The target was the hydrogenase maturation nickel metallochaperone HypA from Hadesarchaea archaeon.

Target sequence (residues named without a prefix): MHEVKLVKELVEKALNIVKENQAKRVKKIFVKIGANSHLTPENFSHLFKEFSKATILEPAEIVISPAQEEGLILESLEMEI

Starting antibody Fv (heavy chain H: and light chain L:, each numbered sequentially): VH: EVQLQQSGAELVRPGASVKLSCTASGFTLTDSYVHWVKQRPEQGLEWIGRIDPGSGDTRYAPKFQDKATITADTSSNTAYLQLSSLTSEDTAVYYCTRGDGIAIDFLDYWGQGTTLTVSS VL: DIQMTQTTSSLSASLGDRVTISCRASQDVIIKLNWYQQKPDGTVKLLIYYAFDLHSGVPSRFSGSGSGTDYSLTISNLEQEDIATYFCQQIRSYPLTFGGGTKVEIK

Co-folded model of the target and the binder:
């Protein structure tokens, strides 16, 4: 899976959560990146910015942490309802 | 059913102004964004700009920044495009289109278009 | 600004044909590219978003491909109702910009 598609799919998952909860604002987005991933925090942040542009996620703070699991994981969202 | 109903055809003189309307039904305008697009046969589709109807925040293509004014009236569920100092270059079909309130640049529903003719 | 180019302005094909429409961006749009169909009566519909994903209700004979600056829309089995003009649009940066369109006709 190309890294662009992985980040796009994470953003879409976050947007679906926002929609399902009828959130008014997203404050923080917590993401885990697997230690063995080819996706670096720097590349993730660049791609996330590109796919969050012109969405409710754009002003949100991104918190990236390492994970023992492989891959890219949307951990949680801090939202205002 | 989501619909955008646009105002009827306009015939106007050069130098005048015109205000085109776009009324939403089947959804609340403040749950979305409204974009305006110009179409001429030789120039194709041109994005004019968009508005967040809830806040009034707007964004314009640089080409239209001094030509177009986009507004919204949430009480009537209607967005507007005002074009000023009209010339023959403004003769076109103008579309309003909906941007999702979450992914605002996905233009998923389009109005039927309004034909504007600028003629002396 | 990102310029979008559809070098083929019109094409004719037979019913049942596979039709491919090309779109080129002046800069990398990182799959942030949509496809629209405009029918002869002026009706416009979103077909594909993010280069690959079909919008709700769009027939599976439509598909998108590409990356970087080069993208394509494919109709795998051309039908009468597919007579239309097809536009690509980049959504990576403002101003949002469209290709010049490709008109598909049945011969």
């Amino acid at each position: 899976m190309h890294e662009v598609k992985l980040v796009k799919e994470l953003v879409e998952k976050a947007l679906n959560i926002v929609k399902e909860n009828q959130a008014k604002r997203v404050k923080k987005i917590f993401v885990k990146i697997g230690a063995n991933s080819h996706l670096t925090p720097e590349n993730f942040s660049h791609l996330f910015k590109e796919f969050s542009k012109a969405t409710i996620l754009e002003p949100a703070e991104i918190v990236i942490s390492p994970a023992q699991e492989e891959g890219l994981i949307l951990e949680s969202l801090e939202m205002e309802i | 059913e989501v619909q955008l109903q646009q105002s009827g055809a306009e015939l106007v003189r050069p130098g005048a102004s015109v205000k085109l309307s776009c009324t939403a039904s089947g959804f609340t305008l403040t749950d979305s964004y409204v974009h305006w697009v110009k179409q001429r046969p030789e120039q194709g589709l041109e994005w004019i700009g968009r508005i967040d109807p809830g806040s009034g925040d707007t964004r314009y293509a640089p080409k239209f920044q001094d030509k177009a004014t986009i507004t919204a009236d949430t009480s009537s569920n209607t967005a507007y495009l005002q074009l000023s100092s009209l010339t023959s270059e403004d003769t076109a079909v103008y579309y309003c289109t909906r941007g999702d309130g979450i992914a605002i640049d996905f233009l998923d529903y389009w109005g039927q278009g309004t034909t504007l003719t600028v003629s002396s | 600004d990102i310029q979008m180019t559809q070098t083929t302005s019109s094409l004719s094909a037979s019913l049942g044909d596979r039709v491919t429409i090309s779109c080129r961006a002046s800069q990398d749009v990182i799959i942030k590219l949509n496809w629209y169909q405009q029918k002869p009566d002026g009706t416009v519909k979103l077909l594909i978003y993010y280069a690959f994903d079909l919008h709700s209700g769009v027939p599976s004979r439509f598909s998108g491909s590409g990356s970087g600056t080069d993208y394509s829309l494919t109709i795998s089995n051309l039908e009468q109702e597919d007579i239309a003009t097809y536009f690509c649009q980049q959504i990576r940066s403002y101003p949002l910009t469209f290709g010049g369109g490709t008109k598909v006709e049945i011969k």

All structures and binding outcomes described here were predicted by computation, and none was measured.

The first round tried H:G101P in CDR-H3, and predicted affinity fell far below that of the starting design, which remained the parent. H:Gly101 had no consistent contact with the target, yet the proline variant could not be placed reliably. The loop may have needed a backbone shape that glycine allows and proline forbids.

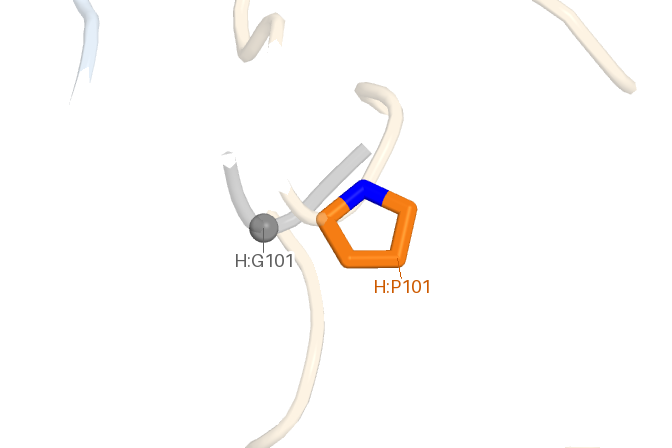
H:G101P overlaid on the parent's pose, with the old residue gray, the new one orange and no target residue (blue in other close-ups) near enough to draw. Dashes in these pictures mark polar contacts in a single prediction; a bond that most other predictions lack is treated as absent in the text.

With H:I102V/L:I31V, predicted affinity rose, and this design became the parent. In CDR-H3, H:Val102 kept the contacts with target Leu15 and Lys19 and the backbone hydrogen bond to Ile56, and now also rested against Ile56. Nearby, H:Asp100 gained a salt bridge to Lys19. In CDR-L1, the shorter L:Val31 gave up Val4 and Lys8 but retained Phe51. Smaller side chains may have let the loops settle better, though neither change could be credited alone.

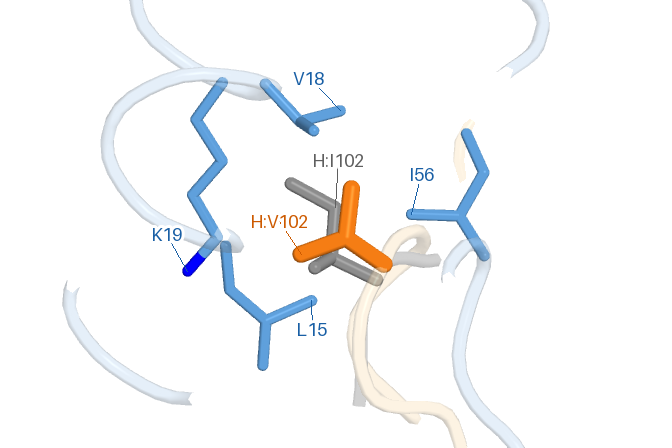
H:I102V beside target Leu15, Val18, Lys19 and Ile56.

L:I30L/L:K32R scored far below the parent. Both original CDR-L1 residues had lain against target Glu50, with L:Lys32 also hydrogen bonding to its backbone and touching Phe51. The variant had no dependable binding mode despite conserving hydrophobicity and charge, suggesting that exact shape mattered at one or both positions.

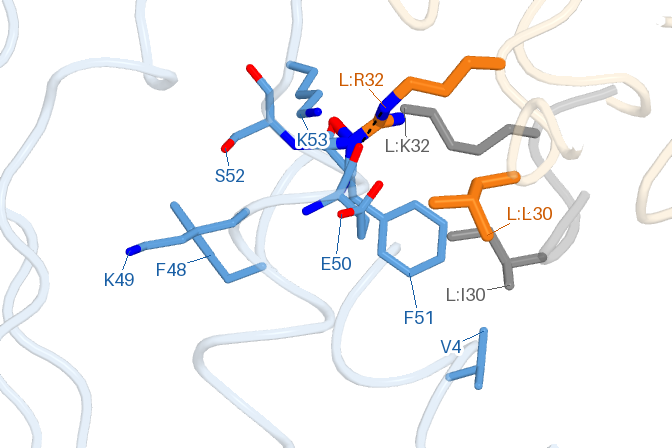
L:I30L/L:K32R with target Val4 and the stretch from Phe48 to Lys53.

Next came L:R92E in CDR-L3, which was predicted to bind much worse. L:Arg92 had formed a salt bridge with target Glu50. Reversing the charge probably set two carboxylates against each other, and the modelled complex became uncertain.

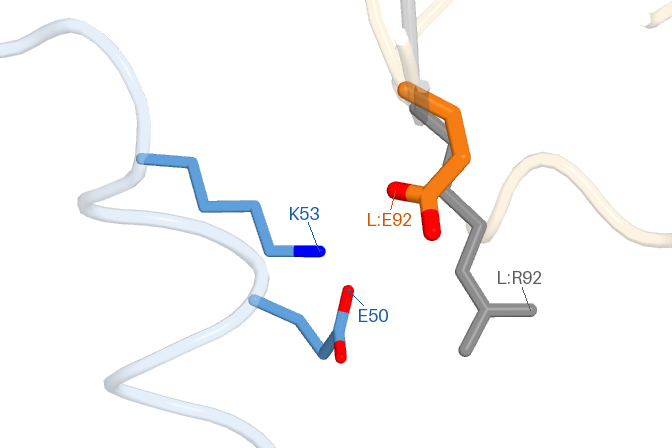
L:R92E near target Glu50 and Lys53.

Predicted affinity dropped sharply with L:Y50H/L:F52W in CDR-L2. L:Tyr50 had spanned target Lys8, Glu12 and Phe51, while L:Phe52 touched Met1. Histidine may have covered too little surface, or tryptophan may have been too bulky, but no trustworthy pose emerged to distinguish these possibilities.

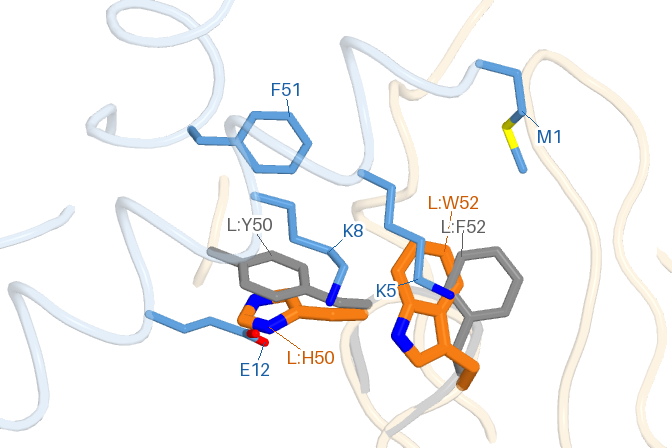
L:Y50H/L:F52W on the parent's pose, with target Met1, Lys5, Lys8, Glu12 and Phe51.

L:F52D scored above the parent and was carried forward. The aspartate exchanged phenylalanine's nonpolar contact with target Met1 for a salt bridge to Lys8, and the backbone of L:Tyr50 gained a hydrogen bond to the same lysine. A short acid apparently made better use of this spot beside a positive charge than an aromatic ring did.

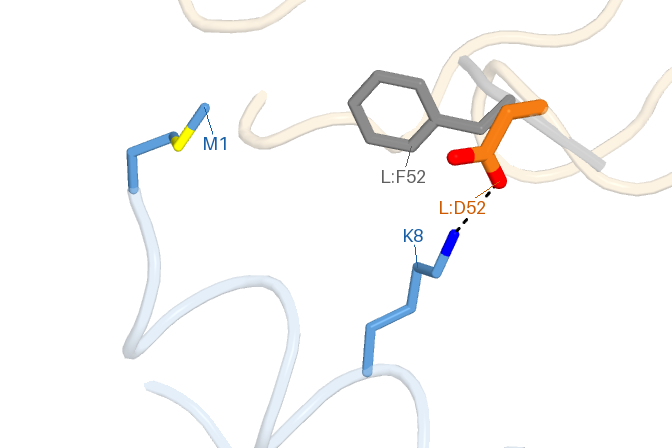
L:F52D with target Met1 and Lys8.

The following round combined L:Y50P/L:D52E, and predicted affinity fell steeply. The parent's residues had both engaged target Lys8, with the tyrosine also touching Glu12, whereas the variant found no convincing placement. Proline removed the aromatic ring and constrained the backbone, while glutamate kept the charge but lengthened its reach. Either could have disturbed the fit.

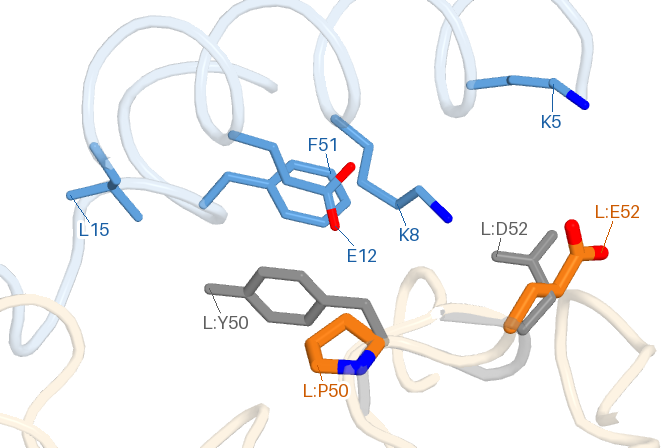
L:Y50P/L:D52E on the parent's pose, with target Lys5, Lys8, Glu12, Leu15 and Phe51.

L:V31W was predicted to bind worse. Valine had touched target Phe51, but tryptophan lay against Val4, Lys5 and Lys8 instead. L:Asp52 gained a salt bridge to Lys5, and L:Tyr50 traded its hydrogen bond with Lys8 for one to the Phe51 backbone. The added contacts seemingly did not make up for losing a compact fit against Phe51.

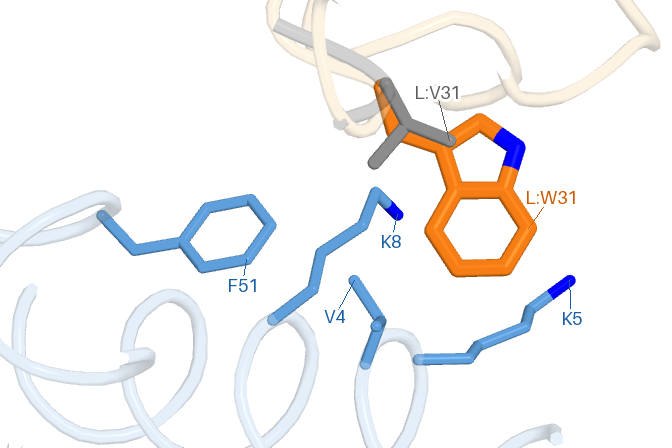
L:V31W among target Val4, Lys5, Lys8 and Phe51.

Back in CDR-H3, H:V102K scored far below the parent. Valine had nestled against target Leu15 and Lys19 while its backbone paired with Ile56. The lysine variant could not be positioned with confidence, plausibly because it brought a positive charge into a largely nonpolar site beside Lys19.

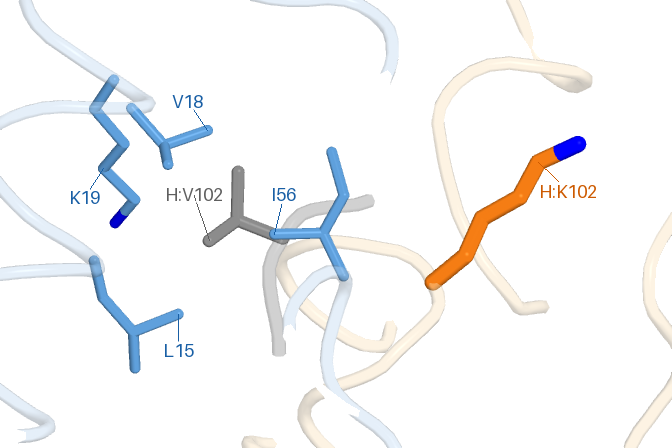
H:V102K on the parent's pose, with target Leu15, Val18, Lys19 and Ile56.

H:D100K/H:V102I brought a large fall in predicted affinity and left the binding mode unresolved. Lysine replaced the acid that had paired with target Lys19, while isoleucine restored the starting residue next to Leu15. Charge repulsion was the likelier cause, since the starting design had accommodated isoleucine, but this round did not separate the two.

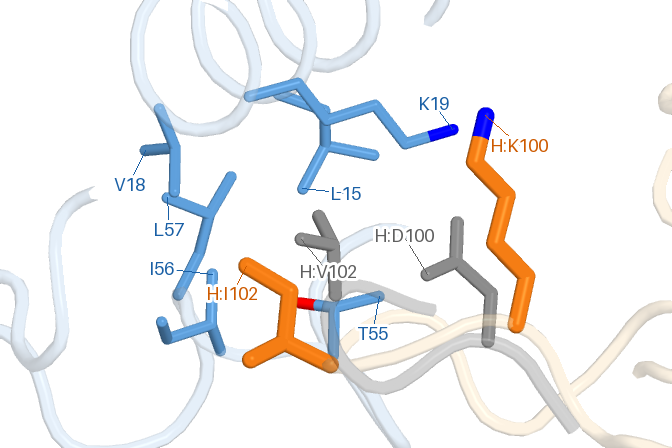
H:D100K/H:V102I on the parent's pose, with target residues including Leu15, Val18, Lys19 and Ile56.

The design carrying L:K32G was predicted to bind far worse. Glycine removed the side chain that had lain along target Glu50 and Phe51 and hydrogen bonded to the Glu50 backbone. No reliable complex was obtained, consistent with the lysine acting as an anchor.

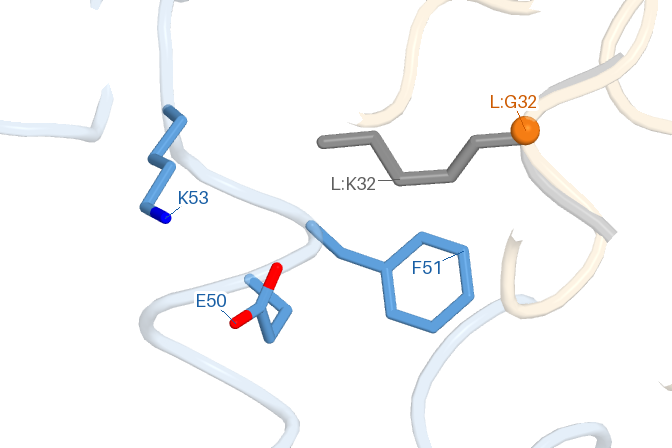
L:K32G on the parent's pose, with target Glu50, Phe51 and Lys53.

L:I30Y/L:V31M scored far below the parent. L:Ile30 and L:Val31 had sat against target Glu50 and Phe51, respectively, while their replacements gave no clear pose. The larger side chains may have fitted poorly where compact, branched ones had served.

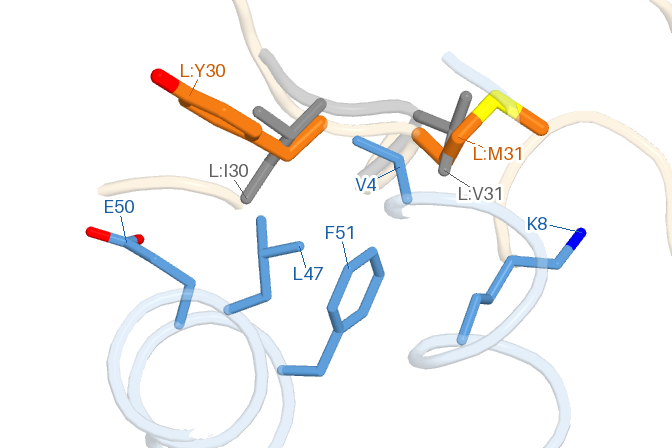
L:I30Y/L:V31M on the parent's pose, with target Val4, Lys8, Leu47, Glu50 and Phe51.

With H:A103K in CDR-H3, predicted affinity fell. Alanine had only grazed target Ala54 and Thr55, whereas lysine formed a salt bridge with Glu12 and touched Leu15. However, H:Val102 lost contact with Lys19, and L:Tyr50 lost its backbone hydrogen bond to Lys8. The new ion pair apparently cost more elsewhere than it contributed.

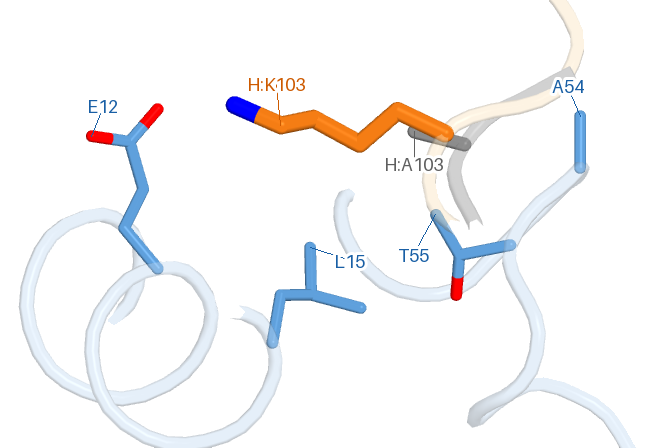
H:A103K with target Glu12, Leu15, Ala54 and Thr55.

The single change L:I30M was predicted to bind much worse. Methionine rested against target Glu50 just as isoleucine had, so the contacts did not explain the loss.

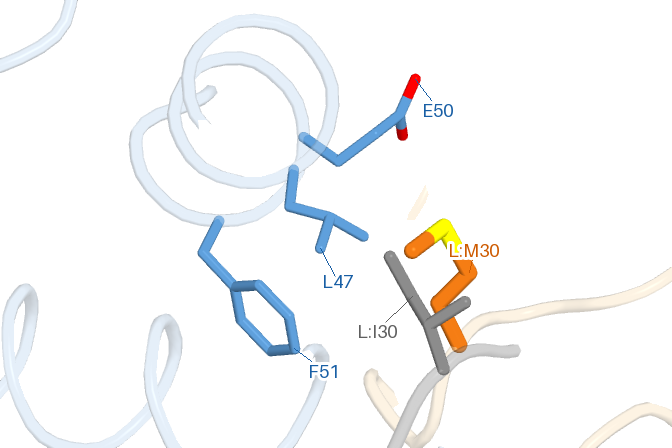
L:I30M beside target Leu47, Glu50 and Phe51.

H:I104Y raised predicted affinity greatly, giving a new parent. Tyrosine preserved this CDR-H3 position's packing and backbone hydrogen bond with target Ala54, and extended across Thr55 and Ile56. H:Val102 also reached Val18, while L:Tyr50 swapped its hydrogen bond with Lys8 for one to the Phe51 backbone. The broad ring probably covered the target loop more fully and helped seat CDR-H3.

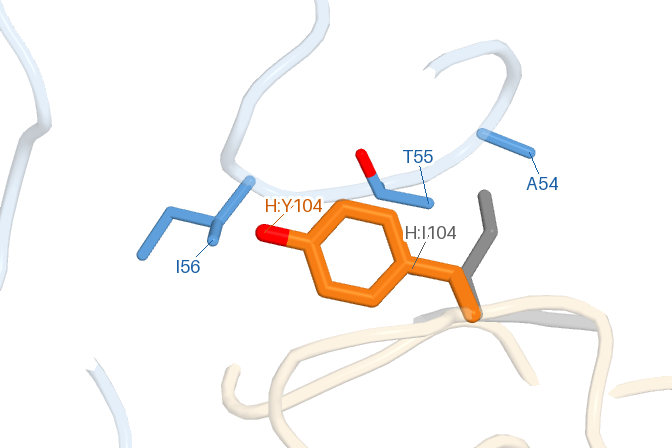
H:I104Y with target Ala54, Thr55 and Ile56.

Against that parent, H:Y104M/L:K32P scored far lower, and its placement was uncertain. It removed both the ring lying across target Ala54 to Ile56 and the lysine holding Glu50 and Phe51. Either loss could have mattered, as could proline's constraint on CDR-L1.

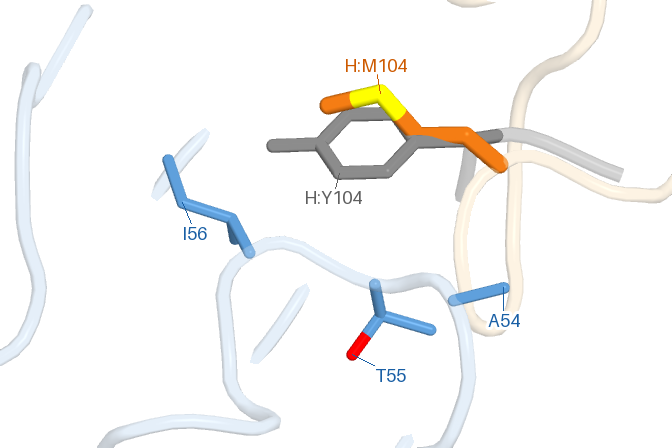
H:Y104M on the parent's pose, with target Ala54, Thr55 and Ile56.

Predicted affinity fell a long way with H:V102G. Valine had fitted among target Leu15, Val18, Lys19 and Ile56. Glycine could in principle still make the backbone hydrogen bond to Ile56, but no credible pose formed, suggesting that the site also needed a nonpolar side chain.

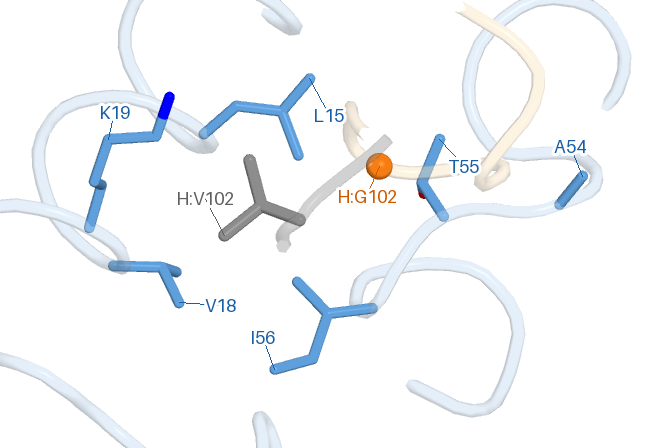
H:V102G on the parent's pose, with target residues including Leu15, Val18, Lys19 and Ile56.

H:D100Y was predicted to bind far worse, with no well-defined complex. Tyrosine could not replace the aspartate's salt bridge to target Lys19. Together with the earlier round that put lysine here, this pointed to a need for negative charge.

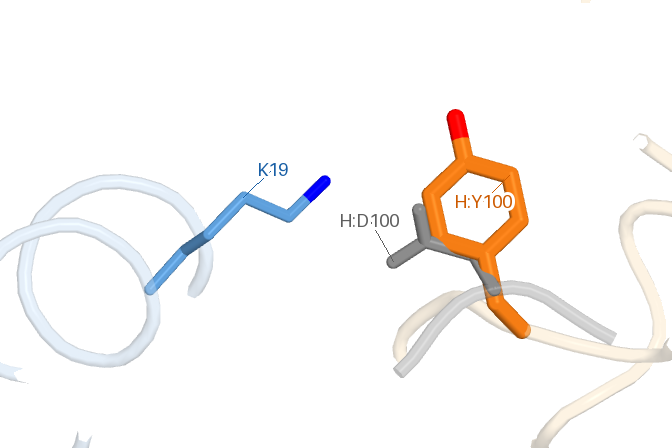
H:D100Y on the parent's pose, with target Lys19.

The best design overall carried H:I102V/H:I104Y/L:I31V/L:F52D. It was predicted to bind far better than the starting design, and its interface was modelled with confidence.

Final sequence: VH: EVQLQQSGAELVRPGASVKLSCTASGFTLTDSYVHWVKQRPEQGLEWIGRIDPGSGDTRYAPKFQDKATITADTSSNTAYLQLSSLTSEDTAVYYCTRGDGVAYDFLDYWGQGTTLTVSS VL: DIQMTQTTSSLSASLGDRVTISCRASQDVIVKLNWYQQKPDGTVKLLIYYADDLHSGVPSRFSGSGSGTDYSLTISNLEQEDIATYFCQQIRSYPLTFGGGTKVEIK

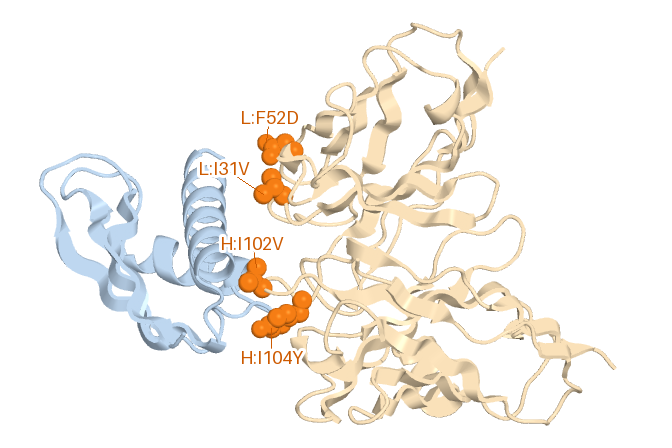
The whole final complex, with the target pale blue, the binder pale orange and side chains that differ from the start as orange spheres.

For this target, the predictions favored a CDR-H3 whose backbone paired with Ala54 and Ile56. Its preferred side chains were a compact hydrophobic one at H:102 against Leu15, Val18, Lys19 and Ile56, an aromatic one at H:104 across Ala54 to Ile56, and an acid at H:100 facing Lys19.

On the light chain, they favored branched nonpolar residues, L:Ile30 and L:Val31, together with L:Lys32 around target Glu50 and Phe51, and L:Tyr50 spanning Lys8, Glu12 and Phe51. Complementary charges completed the site, with L:Asp52 joining the unchanged L:Asp53 at Lys8, and L:Arg92 pairing with Glu50.

The predictions argued against breaking the salt bridges at H:100 or L:92, stripping H:102 or L:32 down to glycine, putting proline at H:101, placing lysine at H:102 or H:103, and using longer or bulkier side chains at L:30 and L:31. Extra contacts alone did not ensure higher predicted affinity, particularly when existing ones were lost in exchange.